How does a small protein grip the edge of a β-sheet, where backbone groups need hydrogen-bond partners and greasy side chains lie beside charged ones? That is the problem posed by this site on a DUF3467 domain-containing protein.

The target: MENKESKIEIEVGSEVVGGKYSNLAVISHNENEFIMDFIFAHPPKGKVNARVIMSPSHAKQFLKALKENVEKYEQKTGDTKKPPEPPAIGIEFSKN

The starting minibinder, 64 residues long: QRWEHPVIYEGRIYSVVVIKEGDRFDLEAVILPGQEPGISEEELEAHKEFIKAVVLALVKAELN

Structure prediction before any mutation:
């Protein structure tokens, strides 16, 4: 009997394939969820490009994963205080 | 009522304290310690004013 497995399908919609630049983030939580608002600010205007909601346990692991990746970046380049530049074209978000 | 929102803006982290009394909101923004601002005091104050406006807009949107 052959093993029947679901195929993993990851969709990257056209609105997100290029990514969204963020220079401002607001972090908040309620009793059940953490909310991260990613904003592109061009004073006097700003646009919330993404609101990401995650469980408290997921947020805790997100913090850990991000810290680890930033540490790897710093080992190679040494400086994260510089304001970020717009992301480059060619970012991959899916794996088959 | 009083609470705090961490805010990251252009590589700097701030704490925005929101105080609500009835229908009134008072906000204060403070850059967290241990950071070199890398901008003038005038520019830092402009950033804080903008950050407060952003947080206020988000808070009002959640109430409606």

The binder's first strand pairs with the backbone of target N23, A25 and I27, while its helix lies across target L24 and V26. All structures and outcomes here are computed predictions, not laboratory measurements. Each candidate makes substitutions in the baseline, the best binder so far, and they carry forward only if it beats that baseline.

Should you prioritize P6K, Y9K, L58R and E62K together? Binder P6 touches target I27, Y9 target N23 and L24, and L58 target V26 and D37, while E62 forms a salt bridge with target R51. No, predicted binding falls sharply. No reliable pose emerges, perhaps because positive charges replace both packing groups and the salt bridge's acid.

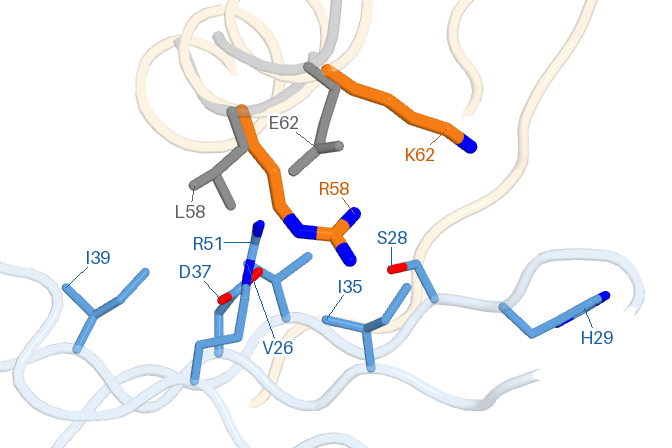
L58R and E62K overlaid near target V26, D37 and R51, with old side chains gray, new ones orange and target residues blue. The close-ups each come from a single predicted structure, whose polar contacts are dashed; the description keeps to bonds found in a majority of the models.

Would you expect E10H, E36R, F50N and E62R to loosen the hold? Binder E10, in a loop, hydrogen-bonds to target N23, E36 has no steady partner, and helix residue F50 rests against target L24, A41 and P43 through K45. Yes, the predicted hold loosens. The pose is uncertain, though arginine facing target R51 could be repelled.

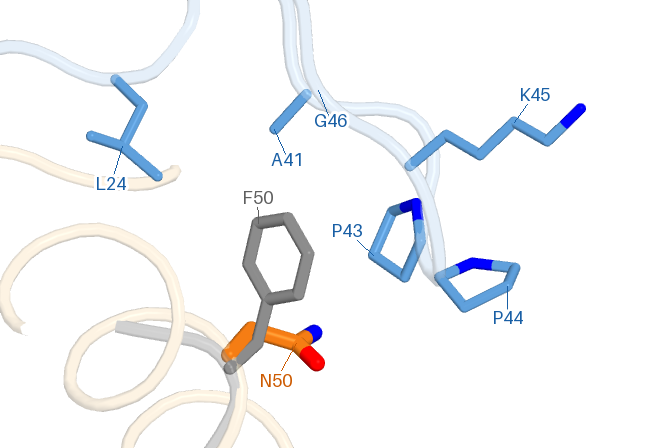
F50N overlaid near target L24, A41 and P43.

Good or bad for binding: V55K, at a helix position that only grazes target V26? Very bad, the prediction says. The binder finds no settled placement, suggesting that even this marginal contact cannot accommodate a long, charged side chain.

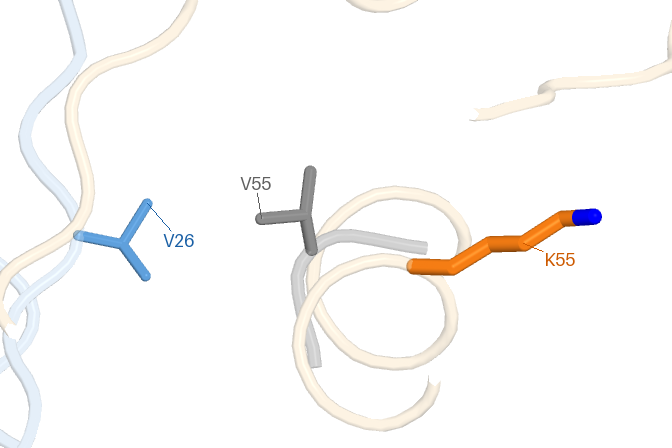
V55K overlaid beside target V26.

Where does F50S land relative to the baseline, given the ring's broad contact around target P43? On par, as modelled. Serine just brushes that proline, the pose shifts, and binder P6 stops packing against target I27. The ring appears dispensable, perhaps because the binder can resettle.

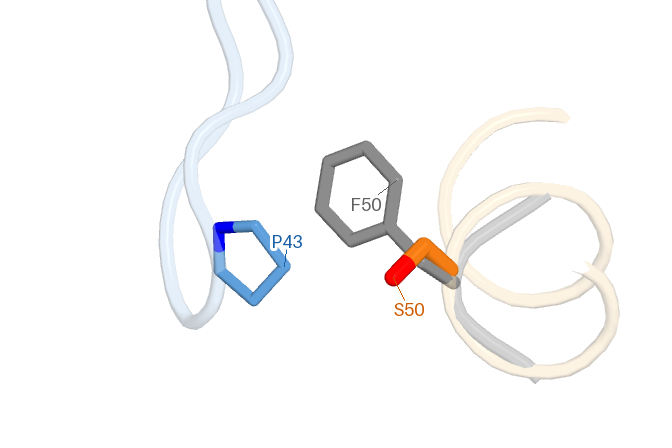
F50S beside target P43, with the old binder superimposed.

Do V7A and Y9N help, hurt or do neither? Both original strand residues lean on target L24, with V7 also reaching target V26. They hurt predicted binding badly. No dependable pose remains; the smaller side chains probably leave this hydrophobic patch poorly covered.

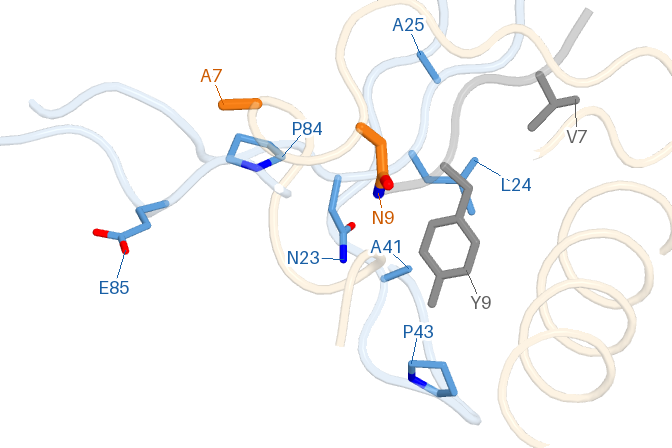
V7A and Y9N overlaid near target N23, L24 and A41.

Does a candidate with V7Y and I8V deserve priority? Binder V7 sits against target L24 and V26, and I8 pairs with the backbone of target A25. No, computed binding drops steeply. The pose is unresolved, but crowding by tyrosine is plausible, since valine at position 8 can still offer the same backbone bond.

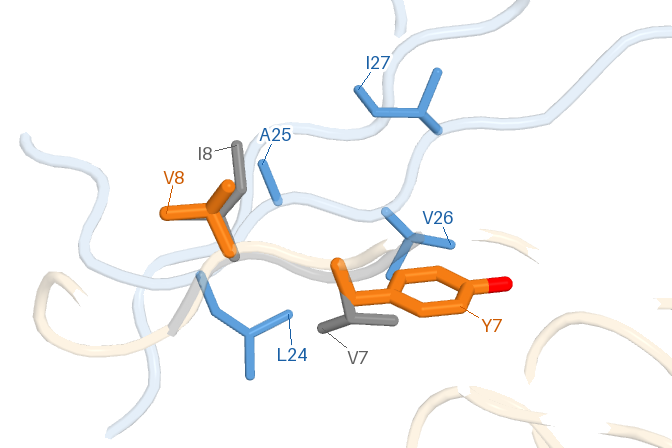
V7Y and I8V overlaid along target L24 through I27.

Would H5A, V7W, V55N and E62L weaken the grip? Binder H5, V7 and, faintly, V55 meet target V26, while E62 pairs with target R51. Yes, the modelled grip is far weaker. With no trustworthy pose, disturbed packing around that valine cannot be separated from loss of the acid.

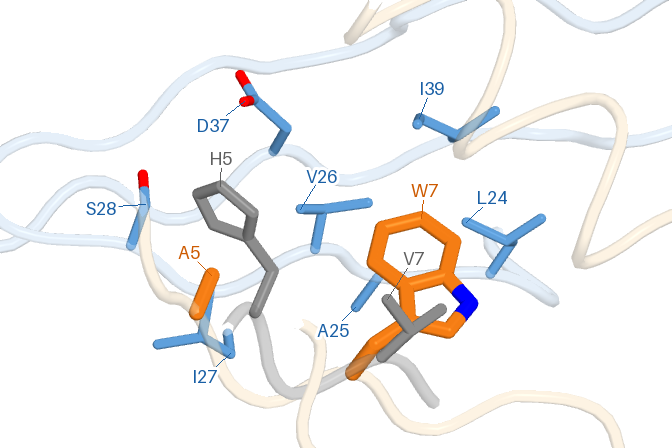
V7W and H5A overlaid near target L24, V26 and S28.

Are Y9W, E10A, E36R and L58D good or bad together? Binder Y9 and E10 meet target N23, E36 lacks a lasting contact, and L58 touches target V26 and D37. Bad, by prediction. The placement is doubtful, but an aspartate beside target D37 would plausibly trade packing for repulsion.

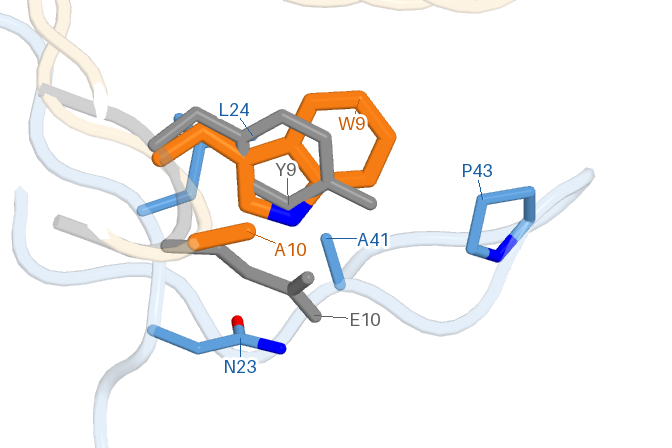
Y9W and E10A with target N23, L24, A41 and P43.

Where does a candidate with V7W, Y9V, E10T and L58W land? The original residues cover target N23, L24, V26 and D37. Far below the baseline in predicted binding. No clear pose results; two tryptophans may be too bulky around target V26.

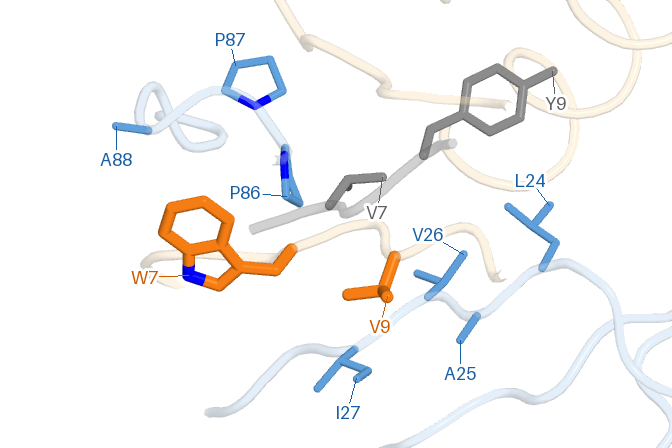
V7W and Y9V with target L24 through I27 and P86 through A88.

How would you rate I8V, Y9T, E36K and F50V? Binder I8 bonds to target A25, E36 has no regular partner, and both rings touch target L24. They hurt greatly in the prediction. No pose is firm enough to explain why, but since F50S is tolerated, suspicion falls more on losing Y9.

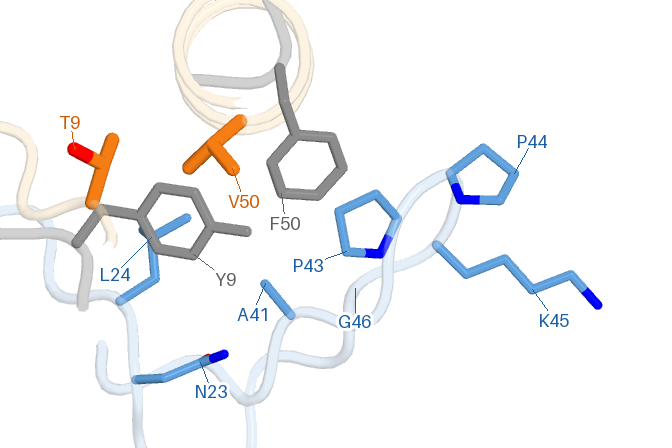
F50V and Y9T overlaid near target N23, L24 and P43.

Should you prioritize F50Y, which adds a hydroxyl to the ring lying against target L24, A41 and P43 through K45? Yes, predicted binding rises, and this becomes the baseline. Tyrosine keeps most of the packing and hydrogen-bonds to the backbone of target K45. That bond likely explains the gain, even though binder E10 loses a hydrogen bond to target N23.

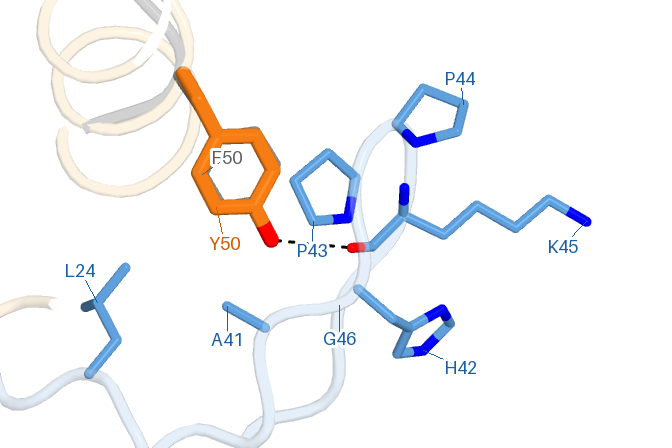
F50Y among target L24, A41, P43 and K45.

Would you expect I51L, V54L, L58I and E62A to loosen the hold? Along the helix, I51 grazes target L24, V54 presses on it, L58 meets target V26 and D37, and E62 pairs with target R51. Yes, the computed hold loosens greatly. No convincing pose survives. Altered side-chain shapes, the missing salt bridge or both could be responsible.

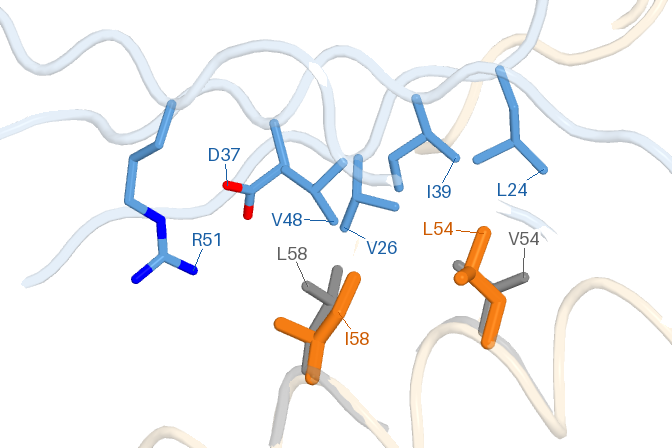
L58I and V54L overlaid near target L24, V26 and D37.

Good or bad: E10R, reversing the charge of a loop residue whose backbone bonds to target N23? Neither, as predicted. Arginine only skims that asparagine, and binder Y9 loses a contact with target A41, so neither interaction seems essential.

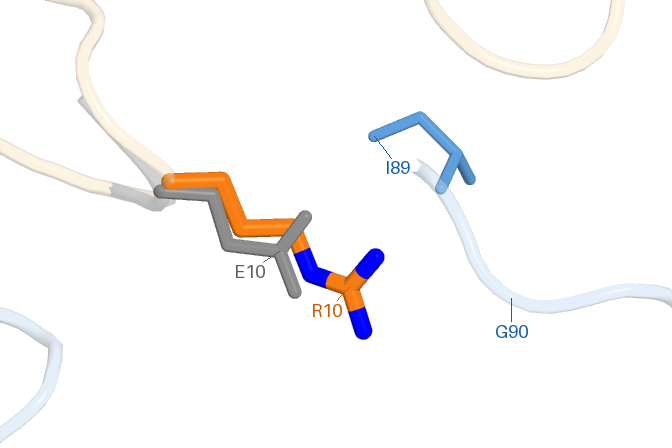
E10R with target I89 and G90, the old binder superimposed.

Where do P6L, I8V, E10Q and L58K leave the binder? The first three positions pair with target I27, A25 and N23, and L58 lies against target V26 and D37. About level with the baseline in modelled binding. The strand's backbone bonds persist, though Q10 hardly reaches target N23. K58 keeps leucine's contacts, presumably through its hydrocarbon stem, despite the like charge of nearby target R51, and binder Y50 picks up target P44.

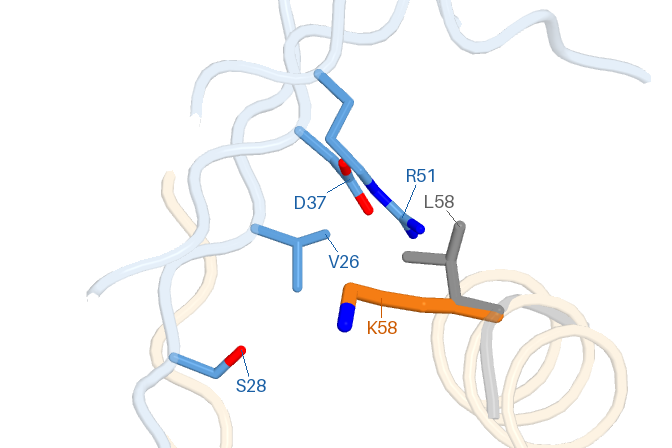
L58K near target V26, D37 and R51, with the old binder superimposed.

Do P6I and E62W help, hurt or change nothing? Binder P6 both packs against and bonds to target I27, and E62 holds the salt bridge to target R51. They help predicted binding, and both join Y50 in the baseline. I6 retains just the backbone bond, while W62 lies against target I35 and R51. That packing may compensate for the salt bridge, or isoleucine may suit the strand better than proline; neither is tested alone.

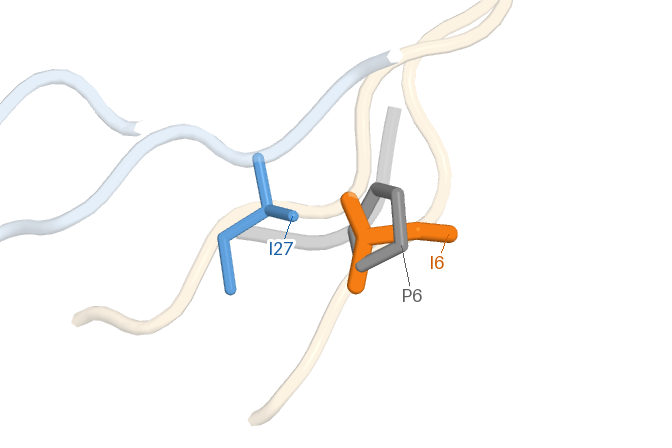
P6I beside target I27.

Is a candidate with I6T and Y50F worth prioritizing? Binder I6 bonds to the backbone of target I27, and Y50 to that of target K45. No, expected binding falls. T6 keeps its bond, but F50 loses its hold on target K45, and binder Y9 slips off target A41. The missing hydroxyl is the likely cause, mirroring F50Y.

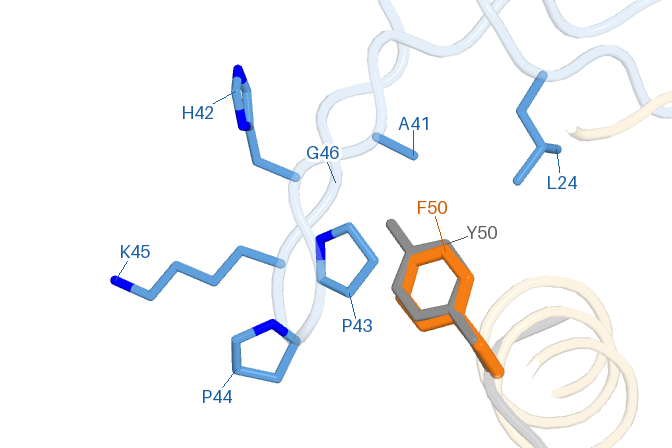
Y50F among target L24, A41, P43 and K45.

Would H5K, I6T, I8L and W62D loosen the hold? Binder H5 touches target V26 and S28, I6 and I8 pair with target I27 and A25, and W62 covers target I35 and R51. No, the predicted hold tightens, and all four are kept. K5 adds a hydrogen bond to target S28, D62 restores the salt bridge, and both backbone bonds remain, though L8 gives up packing against target A25. The new polar contacts may drive the gain, but no substitution can be credited alone.

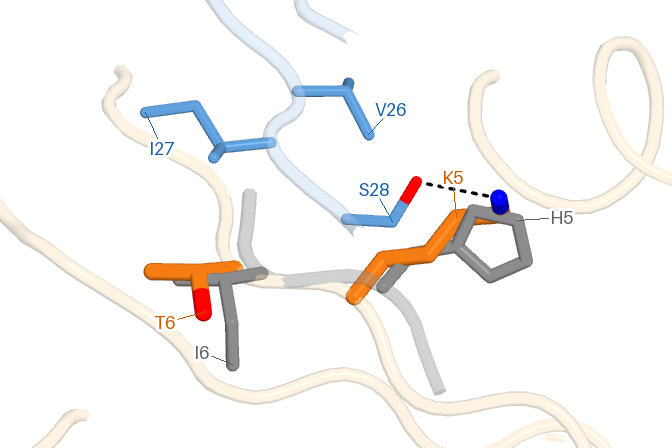
H5K and I6T with target V26, I27 and S28.

That candidate is the best overall, carrying H5K, P6T, I8L, F50Y and E62D relative to the start. Its predicted binding is far better, and its interface is modelled with confidence.

The final design: QRWEKTVLYEGRIYSVVVIKEGDRFDLEAVILPGQEPGISEEELEAHKEYIKAVVLALVKADLN

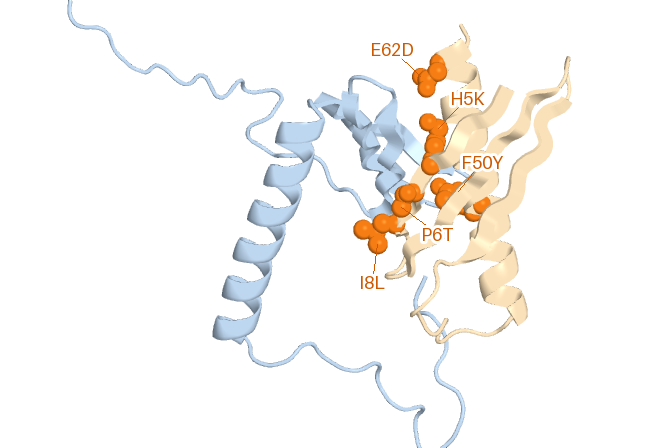
The final complex, with the target pale blue, the binder pale orange and side chains that differ from the start as orange spheres.

So what does this target want? The predictions favor a binder strand whose positions 6 and 8 pair with the backbone of target I27 and A25, with some freedom in their side chains. They favor keeping binder V7, Y9, V54 and L58 over the hydrophobic patch at target L24 and V26, although lysine can serve at 58. The clearest single preference is tyrosine at binder position 50, bonding to the backbone of target K45. The best combination also has lysine at 5 reaching target S28 and an acid at 62 facing target R51, where tryptophan is an alternative.

Avoid lysine at binder position 55. On the weaker evidence of grouped substitutions, the predictions also discourage resizing V7, replacing Y9, and placing an acid at 58 or a positive charge at 62.